Side-chain swaps in a minibinder for a Thioalkalivibrio DUF3859 protein

The starting design is a 64-residue, three-helix minibinder that lies across the strands and adjoining loops of a DUF3859 domain-containing protein from Thioalkalivibrio.

Target sequence: MKEIWDGSMDTVYYTSDEATLRAPCKVTIGRDQISVSYDLEGENYQYTGTADAPGHFILALANRPEETGGATLHRFPNSKLLEGYWEEGGVKGFWRIRLHEKVEPLGG

Starting binder sequence: MERYKRWLLSVYTLAITAQVRSGADRNVRRLLSLLREGAEEAPDRRQVYEEVLAAIRARVAELR

Structure prediction before any mutation:
């Protein structure tokens, strides 16, 4: 069963003092699957992935055909925190996602 | 539990090492703060976050 969360993400770039703090994101997360979606400067970015072990997700940038991106996220069972790394183009960094509120699916 | 601690250590060690070597002191503080927040937000995982925080603090001191 997948859960949908409103979340926020903090990113830190490995080779600079740059960071993005508390950027809004939407997270869909299940036992075997994860998706993270966020907007940056009017453009939507979506990372999607699967678990290669319980709580360990490997993600790739899915909705930008001219760009490449990869990431990991790790979640302890029932945690509201996910941590991992990301790489997009030649830029590498760290990200932490905090899950805030579950979102009810729009179905009715 | 030990697998999750190992993953957490790996991610934060890579980040903190890069930030210390780049002289990015504000990001070093941000990373340590994120670990502290994890200990506060996850009572049933607090010990793991505290152990990782202690290890990462030691790594910072070693690299400087």
């Amino acid at each position: 069963m997948k859960e949908i969360w409103d979340g926020s993400m903090d990113t830190v770039y490995y080779t600079s003092d740059e960071a993005t703090l508390r950027a809004p994101c939407k997270v869909t997360i299940g036992r075997d699957q994860i998706s993270v979606s966020y907007d940056l400067e009017g453009e939507n970015y979506q990372y999607t992935g699967t678990a290669d072990a319980p709580g360990h997700f490997i993600l790739a940038l899915a909705n930008r055909p001219e760009e490449t991106g990869g990431a990991t996220l790790h979640r302890f069972p029932n945690s509201k925190l996910l941590e991992g790394y990301w790489e997009e183009g030649g830029v590498k960094g760290f990200w932490r996602i905090r899950l805030h509120e579950k979102v009810e699916p729009l179905g009715g | 539990m030990e697998r999750y601690k190992r993953w957490l250590l790996s991610v934060y060690t890579l980040a903190i090492t890069a930030q210390v070597r780049s002289g990015a002191d504000r990001n070093v503080r941000r990373l340590l703060s994120l670990l502290r927040e994890g200990a506060e937000e996850a009572p049933d995982r607090r010990q793991v976050y505290e152990e990782v925080l202690a290890a990462i603090r030691a790594r910072v001191a070693e690299l400087r």

Helix 1 runs from the target's Pro54 and Phe76, past Phe94, to Tyr14. Helix 2 stretches from the target's Asp17 loop to Arg96 and Arg98, while helix 3 and the loop before it meet Phe76. All structures and statements about binding here come from computation, not experiment. Each round makes a swap in the binder and compares it with the template, the best design so far.

Predicted affinity for the first variant, L14V, stays about the same. Leu14 in helix 1 only grazes the target's Tyr14, whereas valine rests against it. The closer contact brings no clear benefit, and leucine stays.

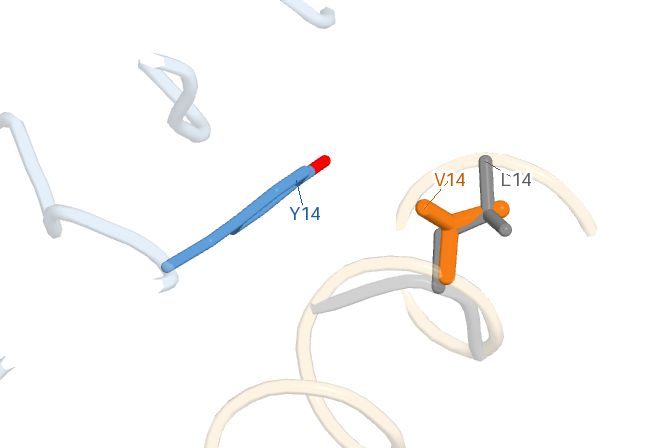
L14V beside the target's Tyr14, with the old side chain gray, the new one orange and target residues blue. In every panel, a dashed line is a polar contact in that particular model; some don't hold up in repeat predictions, and the text doesn't count them.

With Y4W, the template is predicted to be outperformed as a binder. Tyr4 in helix 1 lies against the target's Arg75, Phe76 and Pro77 and hydrogen-bonds to the Pro54 backbone. Tryptophan lacks that bond in this model but keeps the other contacts and adds Gly55. Its larger ring probably covers these loops more fully. Trp4 enters the template.

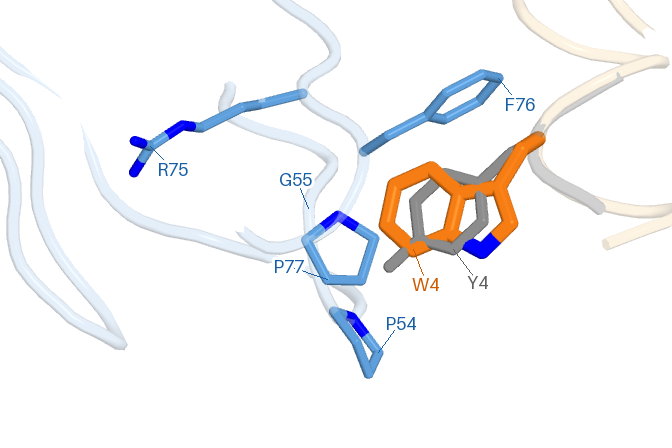
Y4W with target residues Pro54, Gly55, Arg75, Phe76 and Pro77.

Upon R45Y, the complex is expected to form more readily. Arg45, in the loop before helix 3, touches the target's Phe76 and Ser79 and hydrogen-bonds to the Pro77 backbone. Tyrosine keeps the Phe76 contact and the bond. An aromatic ring may suit Phe76 better than a flexible, charged chain, although the contacts alone do not explain the gain. Tyr45 is carried forward.

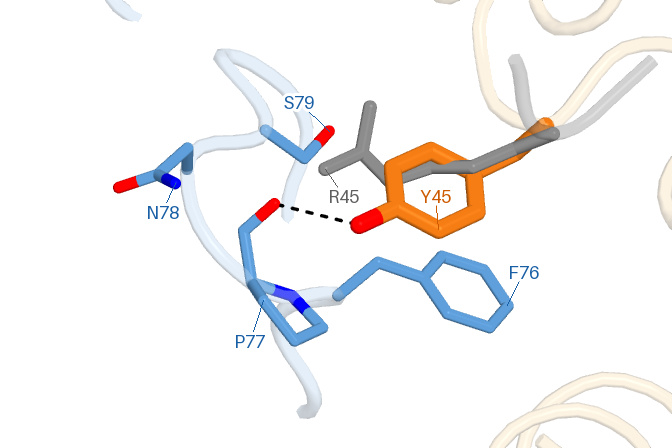
R45Y with target residues Phe76, Pro77, Asn78 and Ser79.

Predicted affinity for the R30N variant goes down. Arg30 in helix 2 leans on the target's Ala19, while asparagine only brushes Ala19 and Leu21. The shorter chain seems unable to fill the gap, so arginine remains.

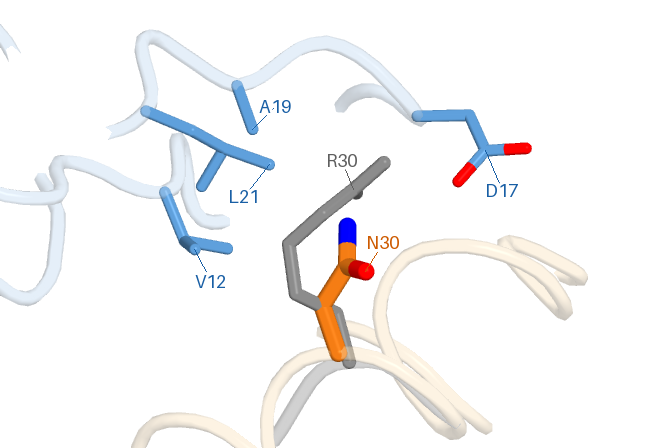
R30N with target residues Val12, Asp17, Ala19 and Leu21.

Against Y45L, the template is predicted to be the better binder. Leucine still meets the target's Phe76 but cannot make tyrosine's hydrogen bond to the Pro77 backbone. A bond from binder Trp4 to the target's Pro54 backbone, present in the current template, also disappears. Position 45 appears to benefit from having both a ring and a polar tip.

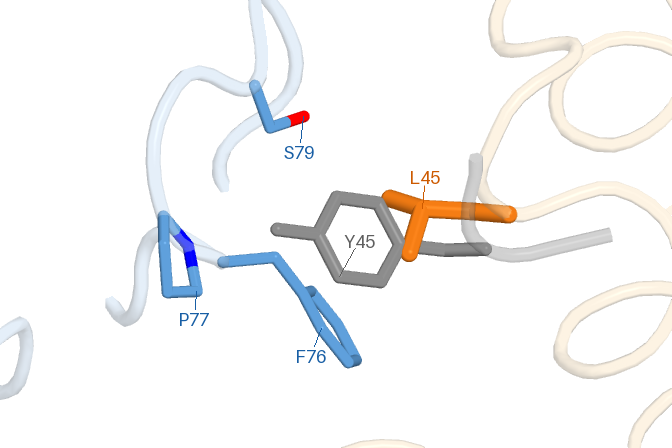
Y45L with target residues Phe76, Pro77 and Ser79.

Upon N27D, the modelled complex forms less readily. Asn27 in helix 2 nestles against the target's Val12 and Asp17 and hydrogen-bonds to the backbone at Ser16 and Glu18. Aspartate is almost the same shape, but it loses the Ser16 bond and brings a negative charge close to Asp17. Both changes probably contribute.

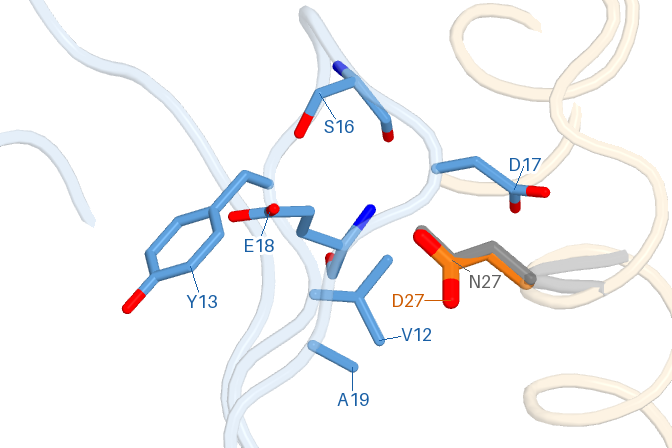
N27D with target residues Val12, Ser16, Asp17 and Glu18.

Computed affinity for the E41D variant falls. Glu41 in helix 2 forms a salt bridge with the target's Arg98, and aspartate keeps it while also touching Leu81. These local contacts do not account for the decline, though farther away binder Arg26 loses its salt bridge to the target's Asp17.

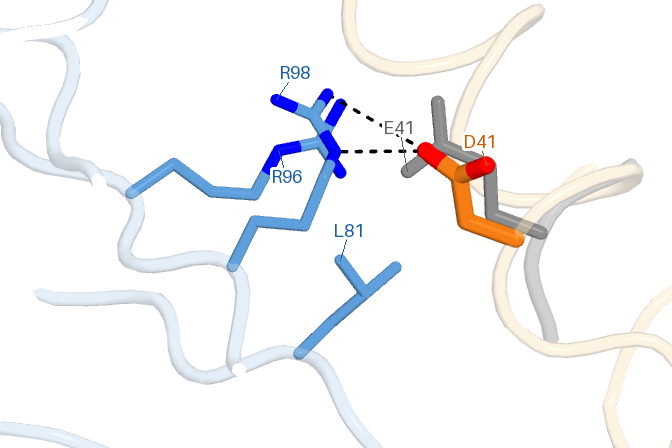
E41D with target residues Leu81, Arg96 and Arg98.

Set against Y49V, the template is predicted to be by far the better binder. Tyr49 reaches from helix 3 to the target's Phe76, Leu81 and Glu83 and hydrogen-bonds to Glu83. Valine retains only a faint contact with Phe76. Binder Tyr12 picks up a bond to Glu83, but this apparently cannot make up for the missing ring and hydroxyl.

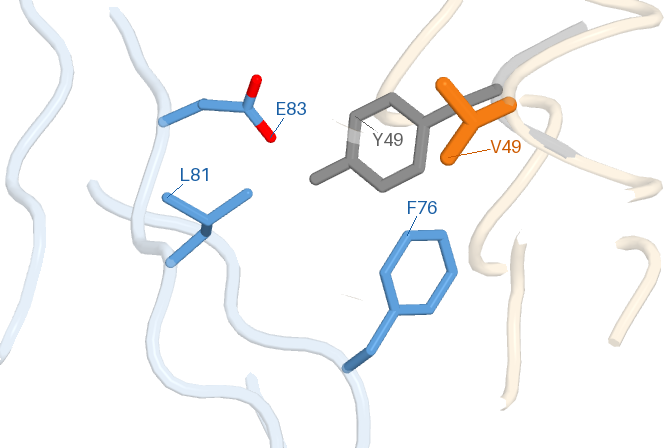
Y49V with target residues Phe76, Leu81 and Glu83.

With N27K, the complex is expected to form less readily. Lysine hydrogen-bonds to the target backbone at Tyr13 and Ser16, but asparagine's bond to Glu18 is gone, as is the binder's main-chain bond to Asp17. Binder Ala24 and Arg26 also lose contact with Asp17. Fit to this acidic loop seems to matter more than an opposite charge.

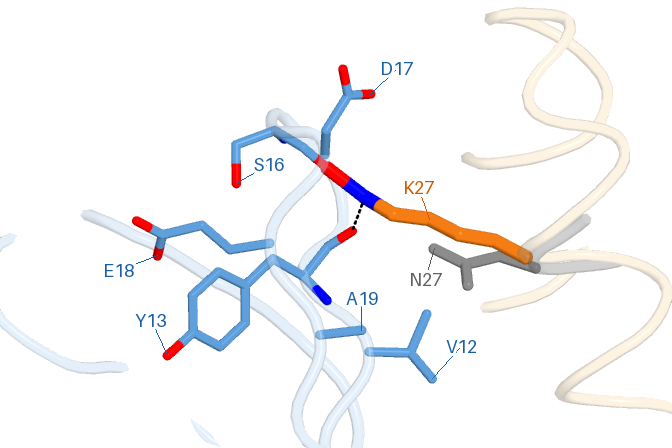
N27K with target residues Tyr13, Ser16, Asp17 and Glu18.

Predicted affinity for the E41I variant is essentially unchanged. Isoleucine trades the salt bridge for nonpolar contact with the target's Leu81 and Arg98, and binder Glu37 gains a salt bridge to Arg96. Since aspartate keeps the Arg98 bridge and fares worse, charge alone does not seem to govern position 41. The template keeps glutamate.

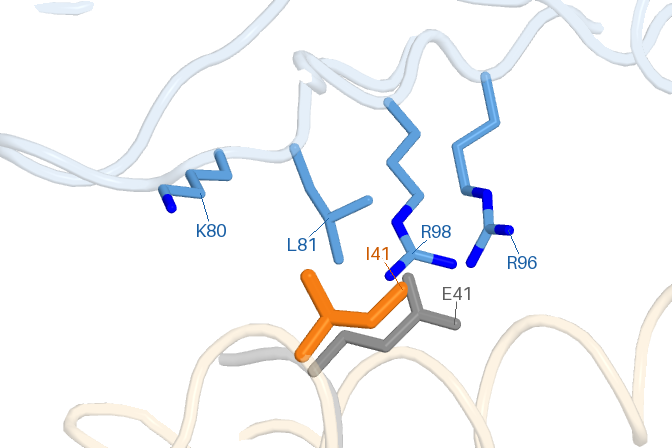
E41I with target residues Leu81, Arg96 and Arg98.

With R3Q, the template is predicted to be roughly matched as a binder. Arg3, early in helix 1, only skims the target's Ala53, and glutamine makes no lasting contact. There is probably little interaction to lose, and the swap is not adopted.

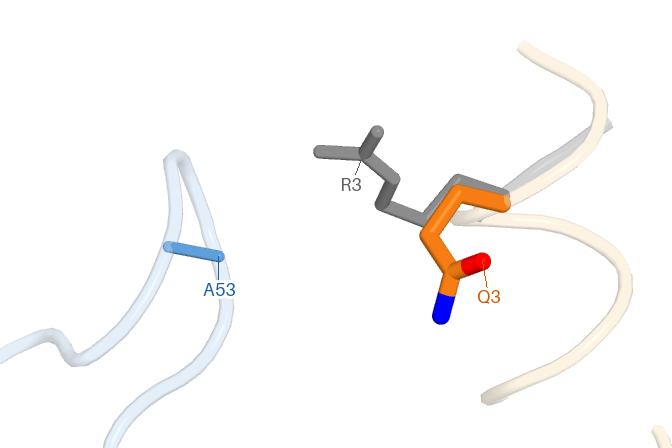
R3Q near the target's Ala53.

Upon R3F, the modelled complex forms less readily. Phenylalanine, like glutamine, finds no stable partner on the target, so the contacts do not explain the difference. An exposed hydrophobic ring may be less suitable here than a polar chain.

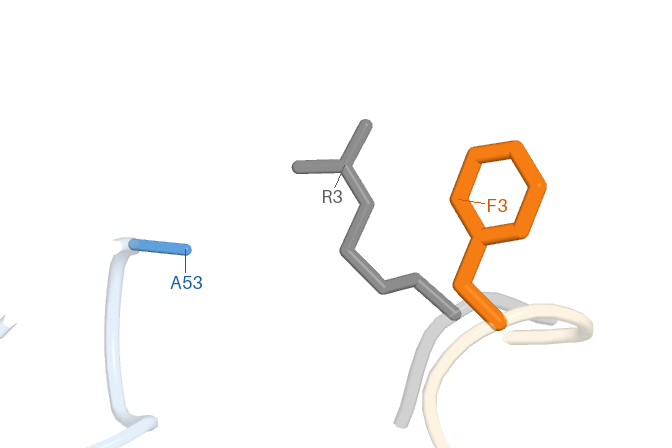
R3F near the target's Ala53.

Predicted affinity for the Y49N variant drops sharply. Asparagine hardly reaches the target's Phe76 and loses tyrosine's contacts with Leu81 and Glu83. It can donate hydrogen bonds but is presumably too short to do so here. As with valine, a new bond from binder Tyr12 to Glu83 does not rescue the design.

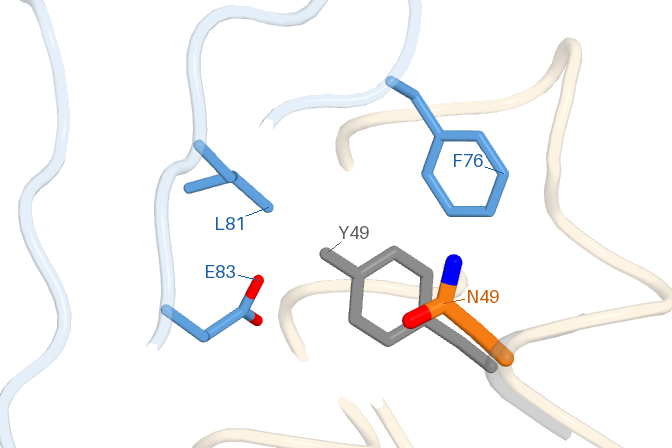
Y49N with target residues Phe76, Leu81 and Glu83.

Compared with N27H, the template is expected to be much the better binder. Histidine still touches the target's Val12 and Asp17 and bonds to the Asp17 backbone, but the links to Ser16 and Glu18 vanish. Binder Ala24, Arg26 and Arg30 also lose contacts, suggesting that the ring crowds the site. None of the replacements reproduces asparagine's bonding to both Ser16 and Glu18.

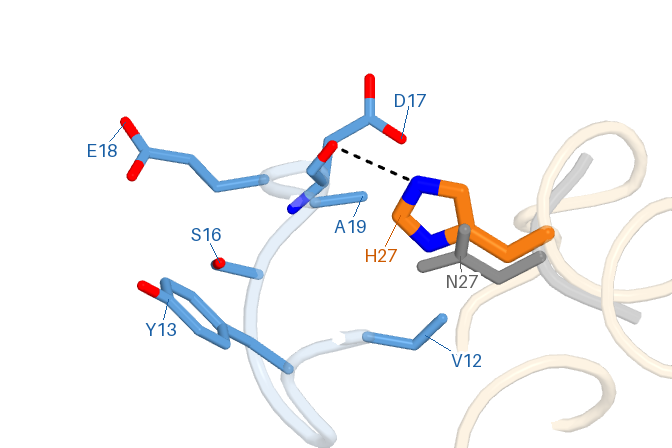
N27H with target residues Val12, Ser16, Asp17 and Glu18.

Upon Y49D, the complex is predicted to form far less readily. Aspartate holds none of tyrosine's contacts, and binder Trp4 and Tyr45 lose their hydrogen bonds to the target backbone. Its charge may be unwelcome near the target's Glu83, but neutral valine and asparagine also fare far worse, so loss of tyrosine's reach is the likelier common cause.

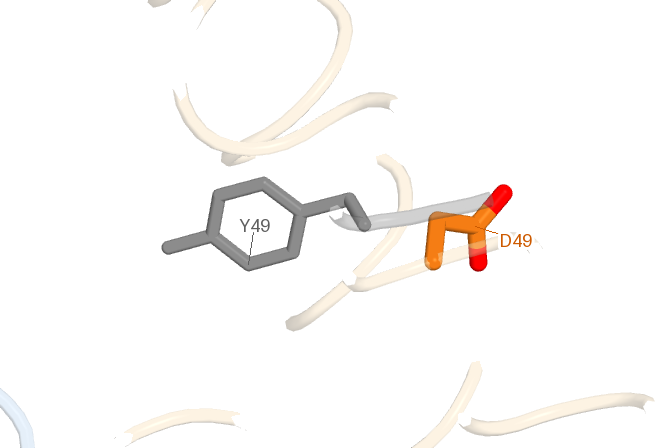
Y49D, with the old binder laid onto the new pose and no target residue near enough to be drawn.

Predicted affinity for the W7R variant goes up. Trp7 in helix 1 lies against the target's Ala53, His56 and His74. Arginine gives up Ala53, stays against both histidines and hydrogen-bonds to the Pro54 backbone, while binder Trp4 loses its own bond there. A long, flexible donor may suit this partly polar patch better than a bulky ring. Arg7 joins the template.

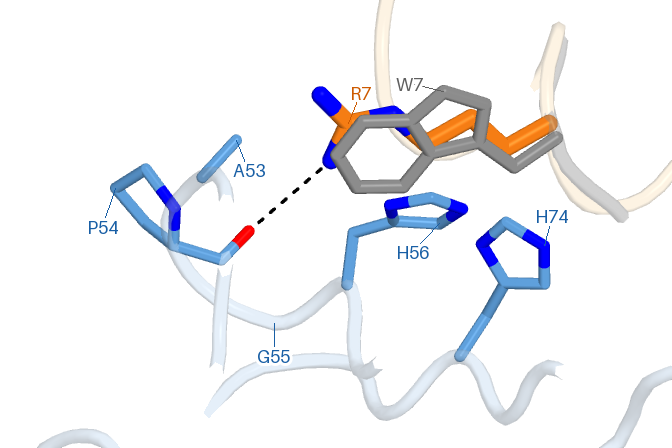
W7R with target residues Ala53, Pro54, Gly55, His56 and His74.

The best design overall is Y4W/W7R/R45Y. It is predicted to bind far better than the starting design, and its interface is modelled with confidence.

Final binder sequence: MERWKRRLLSVYTLAITAQVRSGADRNVRRLLSLLREGAEEAPDYRQVYEEVLAAIRARVAELR

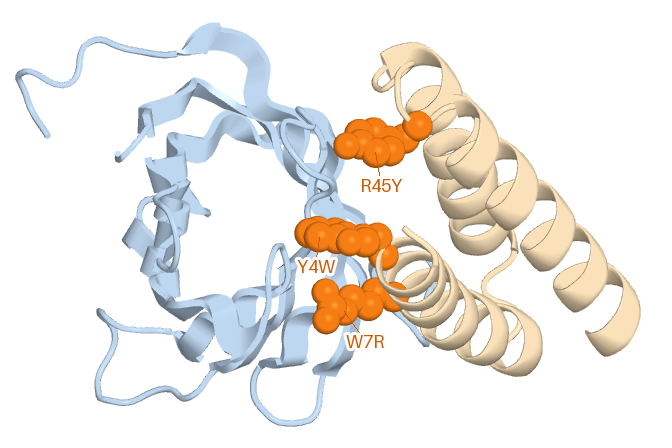
The whole final complex, with the target pale blue, the binder pale orange and the Y4W/W7R/R45Y side chains as orange spheres.

The predictions favor aromatic side chains around the target's Phe76: tryptophan at binder position 4, tyrosine at 45 to bond to the Pro77 backbone, and especially tyrosine at 49 to reach Leu81 and Glu83. They also favor arginine at 7, beside the target's histidines and Pro54, asparagine at 27, whose compact amide fits the backbone around Asp17, and the long chain of arginine at 30, over Ala19. Binder Val11, Tyr12, Ala15, Leu31 and Leu34 cover the target's Phe94, although their importance is untested.

There is some latitude at binder position 41 (glutamate or isoleucine), 14 (leucine or valine) and 3 (arginine or glutamine). The predictions argue most strongly against small residues at 49 and histidine at 27. They also disfavor either charge at 27, asparagine at 30, aspartate at 41, leucine at 45 and phenylalanine at 3.